Student: The target is a SEL1-like repeat protein from Bradyrhizobium: MPAIRLFRPLAETGNAKAQHLVGVMYRKGQGVARNSARAFMWLSLAARRGDARAKAELQQVSQAMSPQEISQAGEMVQTCEASNYRACEY

The starting binder is a nanobody, numbered sequentially: EVQLVESGGGLVQPGGSLRLSCAASDYISSLLLMGWYRQAPGKGREFVAAINSGGRTSYADSVKGRFTISRDNSKNTVYLQMNSLRAEDTAVYYCAALSFSGGRFRYWGQGTQVTVSS

Predicted structure:
């Protein structure tokens, strides 16, 4: 079973460490296909909850993304937070 | 909280130029994205240009080749150089930023009026 299946439910409860780990898995393609927008989203959620490692990694991810990709991923962050982490991966 | 203050708007003739400035209360090197939007009377707010923290830019098709977004970290300011202005560029121009710190994810300035008229 890929590790992301173990940690995504915790991330969806608002657990910042799990959110950071899921974001890293999308950034590096660990157990899932590499996905910068989802990495950006999960790392942003973790950073907003105070995770310092997520904050540093978010800067690196965002520099590799186009402005349109960043703007779209920002909408994903807002949707995810507004749903209390129930509507995060559309 | 991130505060954004636009300046540099005004009245200009068709074919003229203006440079808009957006000063930020947070270091612009730490903002995920900064950009410009505009809103003409009776229309929705539309994207104009954006620049990420690494310097990558994007432009709306309607302004490509005429407008240039740039940043100056030493002045903590993002600029929009607008050349070859047309009547359809008349709008209130808003600076926008994305930040992971603060209470909101997206922040807006108050806007600066650009009027292109003979």
């Amino acid at each position: 079973m890929p590790a992301i299946r173990l940690f995504r439910p915790l991330a969806e409860t608002g657990n910042a460490k799990a959110q950071h780990l899921v974001g890293v898995m999308y950034r590096k393609g660990q157990g899932v296909a590499r996905n910068s927008a989802r990495a950006f989203m999960w790392l942003s959620l973790a950073a907003r909850r105070g995770d310092a490692r997520a904050k540093a990694e978010l800067q690196q991810v965002s520099q590799a993304m186009s402005p349109q990709e960043i703007s779209q991923a920002g909408e994903m962050v807002q949707t995810c937070e507004a749903s209390n982490y129930r509507a995060c991966e559309y | 909280e991130v505060q954004l203050v636009e300046s540099g708007g005004g009245l200009v003739q068709p074919g003229g130029s203006l440079r808009l400035s957006c000063a930020a209360s947070d270091y612009i090197s730490s903002l995920l994205l900064m950009g410009w939007y505009r809103q003409a009377p009776g229309k929705g707010r539309e994207f104009v240009a954006a620049i990420n923290s690494g310097g990558r830019t994007s432009y709306a098709d309607s302004v490509k080749g005429r407008f240039t977004i740039s940043r100056d970290n030493s002045k903590n300011t993002v600029y929009l150089q607008m050349n070859s202005l047309r009547a359809e560029d008349t709008a209130v121009y808003y600076c926008a930023a994305l930040s992971f710190s603060g209470g909101r994810f997206r922040y807006w300035g108050q806007g600066t009026q650009v009027t292109v008229s003979s």

How does it sit?

Tutor: All structures and binding outcomes here are computed estimates, not measurements. The binder lies across a mostly helical surface. Its L32, F100 and F105 cover a patch including the target's F40, A47, L58 and V77, while its L33 rests on P67, I70 and S71. In CDR2, N52 and R56 hydrogen-bond to the target's backbone around M65.

Student: True or false: L32->K, R104->N and R106->I together weaken predicted binding.

Tutor: True, by a lot. No reliable pose emerges, so explanations are inferences. The binder's L32 lies against the target's F40 and L58, where a charge probably fits poorly, and isoleucine cannot keep R106's salt bridge to the target's E75.

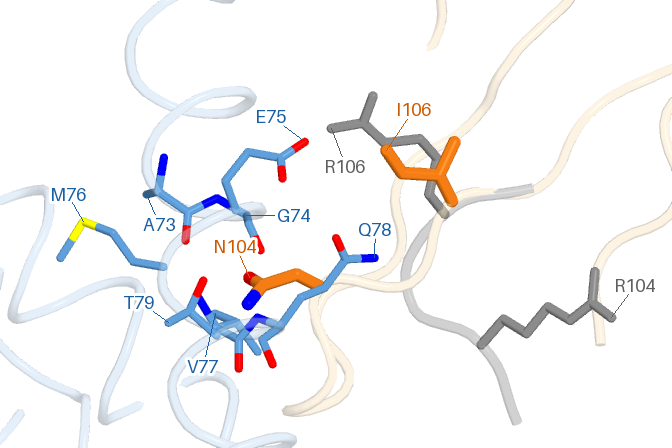
R106->I and R104->N laid onto the earlier pose near target residues A73 to T79, with old side chains gray, new ones orange and the target blue. The close-ups each come from a single predicted structure, whose polar contacts are dashed; a bond that most other predictions lack is treated as absent in the text.

Student: Is the design with L33->V, T57->K and R106->Y predicted to be the better binder?

Tutor: No, it is predicted worse, and its placement is uncertain. Valine may fall short of the target's P67 and I70, and tyrosine lacks the charge to pair with E75.

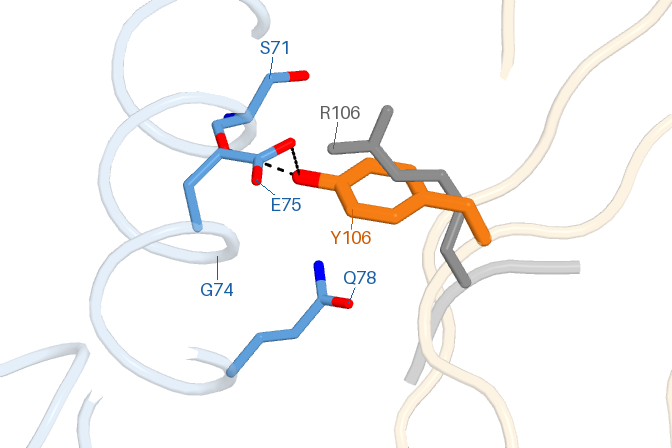
R106->Y near the target's S71, G74, E75 and Q78.

Student: A50->E, N52->H and S53->K: keep or toss?

Tutor: Toss; predicted binding worsens sharply, with no dependable pose. The binder's N52 bonds to the backbone of the target's S62 and M65, a geometry that a bulkier histidine may not reproduce. The other changes could also contribute.

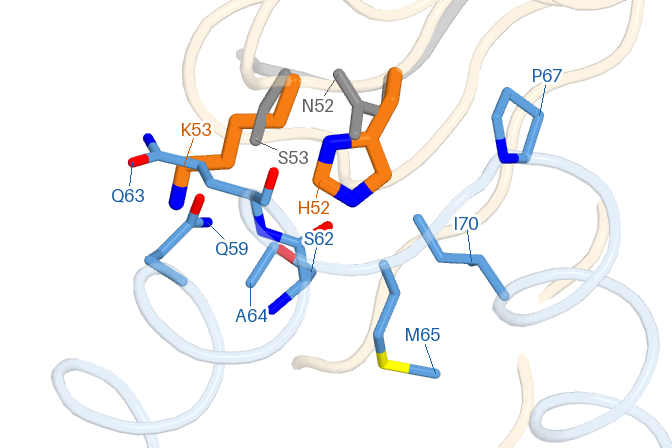
N52->H and S53->K laid onto the earlier pose near the target's S62, Q63 and M65.

Student: Is it correct that G54->P, S58->K and R104->Y outperform the running best?

Tutor: Incorrect; the design is predicted to underperform badly and finds no clear placement. Lysine may crowd the spot where the binder's S58 meets the target's P67 and Q68, and proline may distort CDR2.

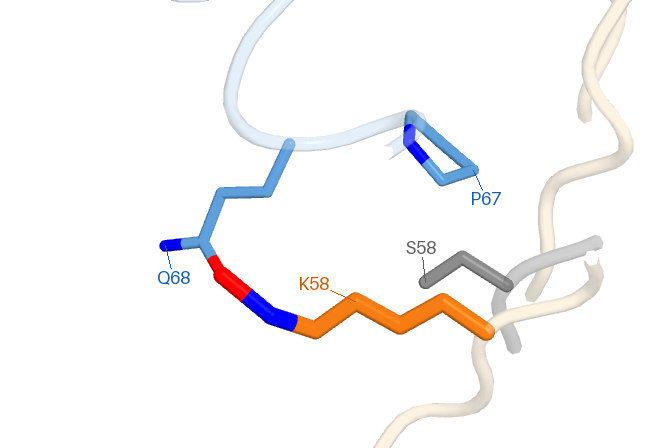
S58->K near the target's P67 and Q68.

Student: Is the interaction likely to be reinforced by A50->E, T57->I and F105->I?

Tutor: No, it is predicted to stay about as it is. The binder's I105 touches V77 and Q78 but gives up the ring's contacts with F40, S44 and G74. Its F100 now reaches the target's F40, perhaps compensating, while E50 and I57 only graze P67. The starting design stays.

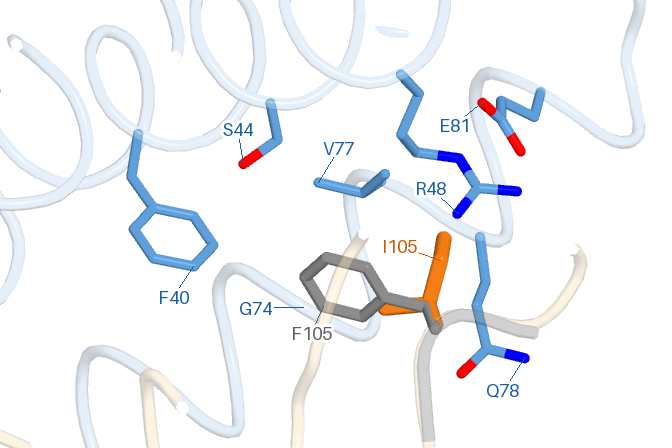
F105->I among the target's F40, S44, V77 and Q78.

Student: Would one anticipate a drop in predicted binding with R56->N, L98->I and R106->L?

Tutor: Yes, predicted binding is much weaker, and the pose is unresolved. Asparagine may be too short to replace R56 against the target's A64 and S66. The branching of I98 may alter contact with I70, and leucine cannot pair with E75.

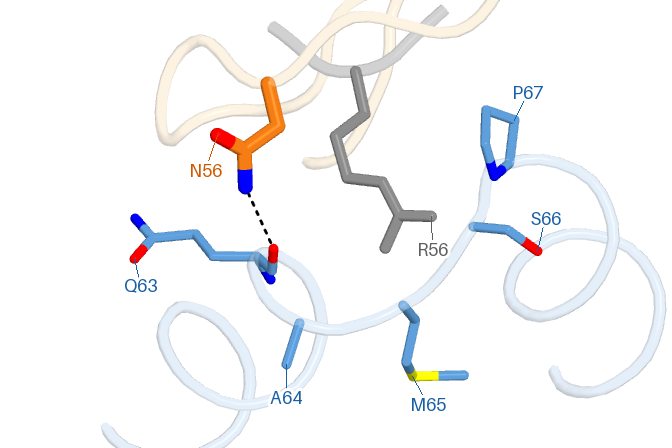
R56->N near target residues Q63 to P67.

Student: True or false: R56->D, G103->N and R104->P weaken predicted binding.

Tutor: True, greatly, and no trustworthy pose appears. Aspartate cannot donate a hydrogen bond to the target's backbone as arginine can. The binder's G103 and R104 only brush the target's R48, but replacing them may reshape CDR3.

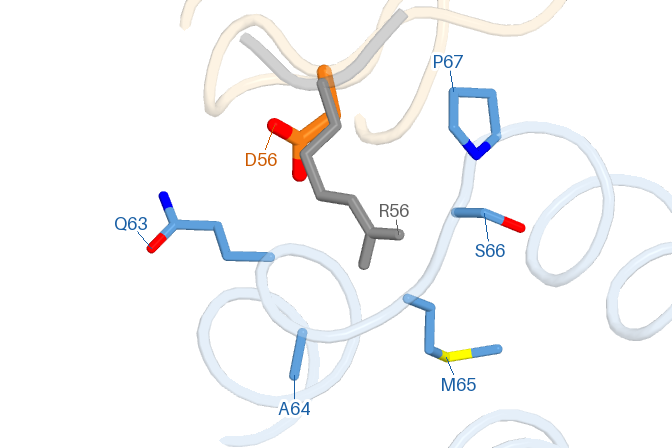
R56->D near target residues Q63 to P67.

Student: Is the design with S30->N, L32->W and F100->Y predicted to bind better?

Tutor: No, it is predicted worse, without a settled pose. All three side chains grow, and the binder's positions 32 and 100 both face the target's L58, so crowding is plausible.

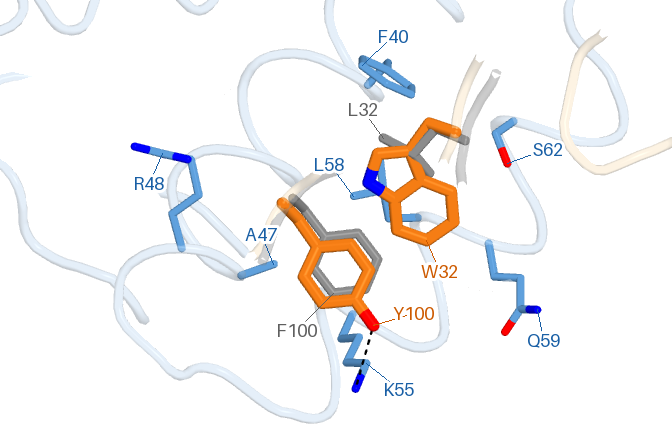
L32->W and F100->Y around the target's F40, K55 and L58.

Student: F100->S, G103->P and F105->T: keep or toss?

Tutor: Either; predicted binding is about the same, so the starting design stays. The binder's S100 retains only L58, T105 just skims R48, and P103 makes no lasting contact. The contacts don't explain why losing both rings costs so little.

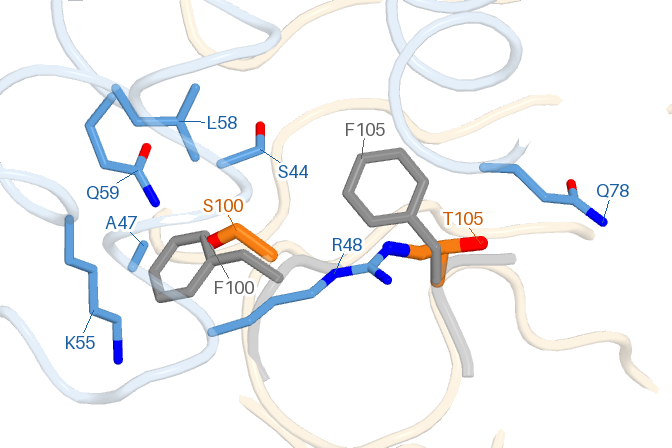
F105->T and F100->S near the target's A47, R48 and L58.

Student: Is it correct that L33->I, A50->V and S53->R outperform the running best?

Tutor: Incorrect; predicted binding falls far short, leaving the pose in doubt. The binder's L33 and A50 both rest on the target's P67, where side chains that branch near the backbone may fit poorly. R53 also adds bulk near S62.

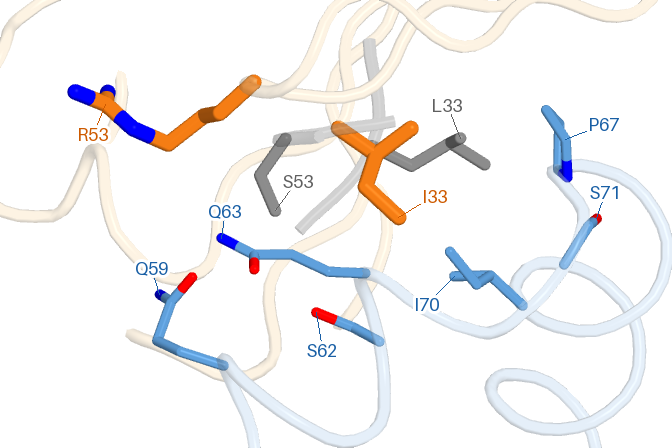
L33->I and S53->R laid onto the earlier pose near the target's S62, P67 and I70.

Student: Are G54->Q, R56->E and R104->W likely to reinforce the interaction?

Tutor: No, they are predicted to undermine it severely, and no credible pose results. Glutamate, like aspartate, cannot supply R56's bond to the target's A64 backbone, though the added bulk at 54 and 104 may matter too.

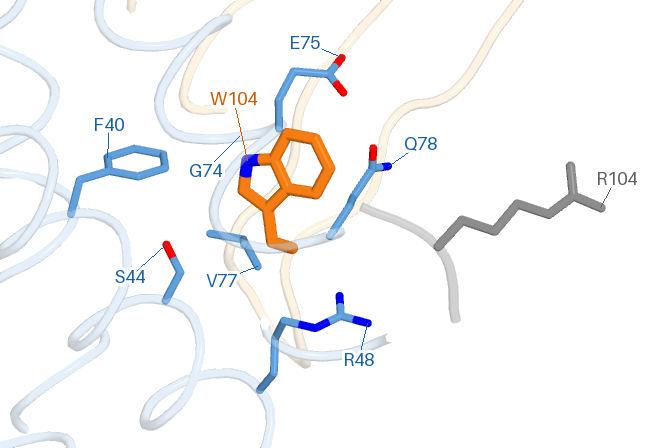
R104->W laid onto the earlier pose near the target's S44, R48 and Q78.

Student: Would one anticipate a drop in predicted binding with Y59->Q, F100->S and G103->A?

Tutor: No, predicted binding improves, and this becomes the running best. The binder's A103 backbone now bonds to the target's R48, and framework Y37 bonds to S71, although S58 loses its bond to Q68. S100 sits only lightly on the ring's old patch, and Q59 of the binder stays off the target. CDR3 may settle more favorably, but no single change earns the credit.

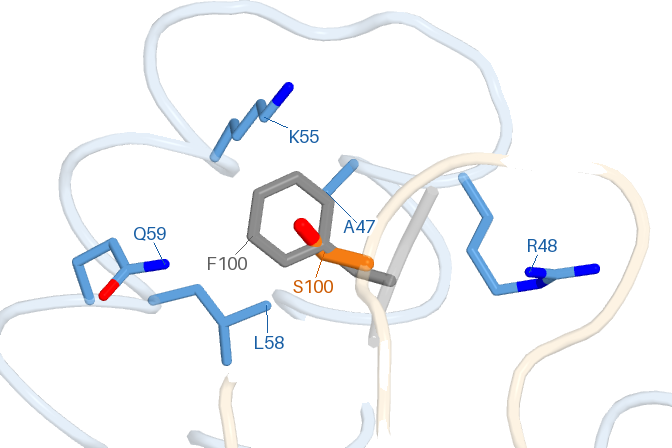
F100->S near the target's A47, R48, K55 and L58.

Student: True or false: adding G54->A, S58->A and R106->S weakens predicted binding.

Tutor: False, predicted binding strengthens, and all three carry forward. The binder's A54 sets its methyl against Q63, and A58 touches Q68 as well as P67. R106, by now bonded to the target's S71 backbone, gives way to a serine bonding to Q78. The binder's S101 gains a bond to K55, while Y37 loses its bond. Small side chains may let the surfaces close together.

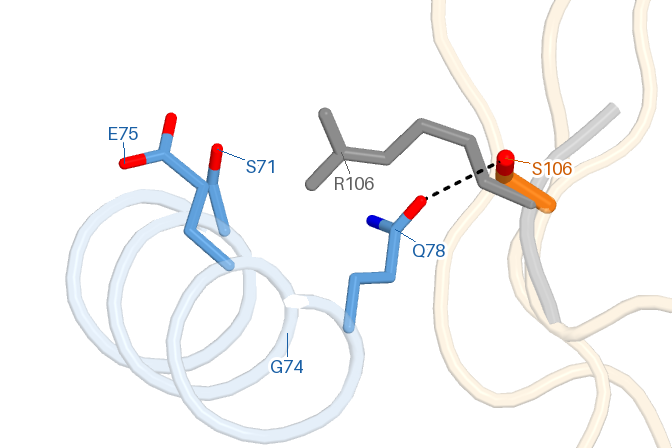
R106->S near the target's S71, E75 and Q78.

Student: Is the design with A50->V, L98->K and S100->Q predicted to bind better?

Tutor: No, it is predicted far worse, with no convincing placement. All three original residues touch the target only lightly. Lysine may bring an unpaired charge beside the target's I70, and valine may fit poorly against P67.

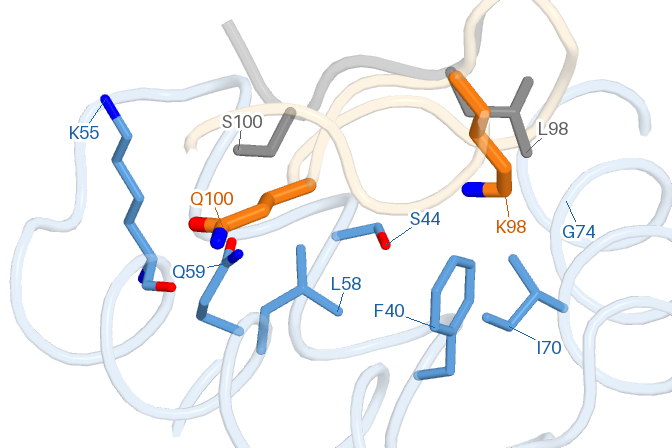
S100->Q and L98->K laid onto the earlier pose near the target's K55, L58 and I70.

Student: S30->T, L32->Y and G102->S: keep or toss?

Tutor: Toss; predicted binding drops steeply. The binder's Y32 keeps F40 and L58 and adds Q59 and S62, while T30 still just grazes Q59. But the binder loses backbone bonds from 102 and 104 to R48, along with S101's bond to K55 and N52's to Q63. The ring or the loss of glycine's flexibility may displace the loops.

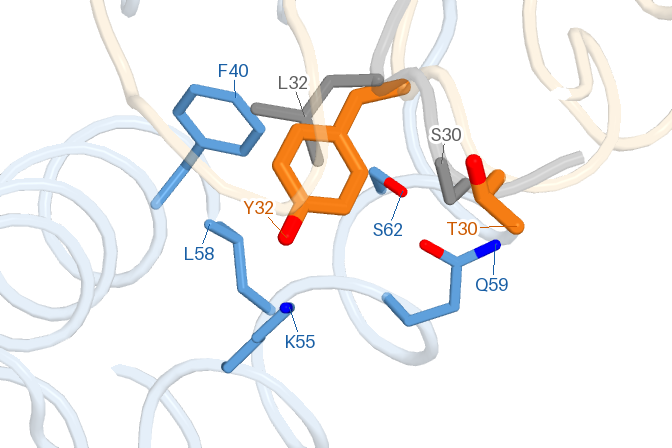
L32->Y and S30->T near the target's F40, L58, Q59 and S62.

Student: Is it correct that I51->L, A58->S and S101->E outperform the running best?

Tutor: Correct; the design is predicted to outperform it, and these changes stay. The binder's E101 turns a hydrogen bond with the target's K55 into a salt bridge. The restored S58 bonds to the Q68 backbone, while L51 still only brushes P67. Framework F47 meets P67 and Q68, and Y37 regains S71. These gains apparently outweigh the lost bonds from A103 and R104 to R48.

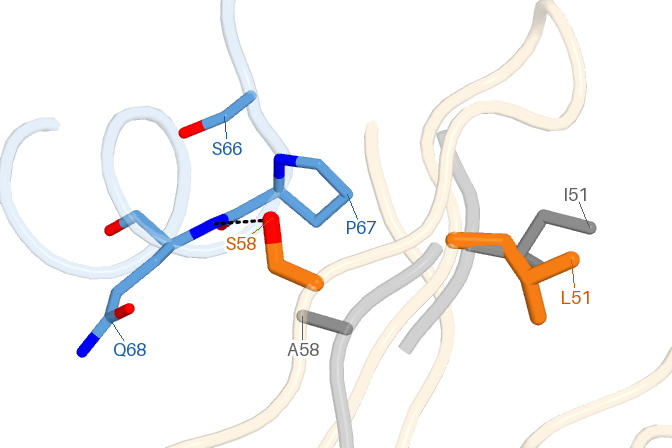
A58->S and I51->L near the target's S66, P67 and Q68.

Student: Which design is best overall?

Tutor: That last one, predicted to bind far better than the start, with a confidently modelled interface: EVQLVESGGGLVQPGGSLRLSCAASDYISSLLLMGWYRQAPGKGREFVAALNSAGRTSQADSVKGRFTISRDNSKNTVYLQMNSLRAEDTAVYYCAALSSEGARFSYWGQGTQVTVSS

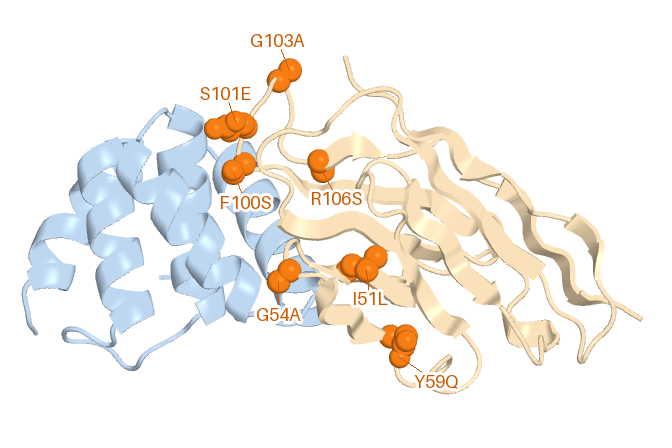
The final complex, with the target pale blue, the binder pale orange and side chains that differ from the start as orange spheres.

Student: What does this target want from a binder?

Tutor: The predictions favor leucines at binder positions 32 and 33, covering the target's F40 and L58 and its P67 and I70. They favor hydrogen-bond donors, N52 and R56, facing the backbone from S62 to M65, with framework Y37 and F47 around S71. Small residues suit 54, 58 and 106, and an acid at 101 complements K55. F105 covers F40, V77 and Q78, though designs without it can hold level.

The predictions disfavor charge or large rings at 32, valine or isoleucine at 33, valine at 50, and replacing R56 or R104. Because the changes always come in groups, each preference remains an inference.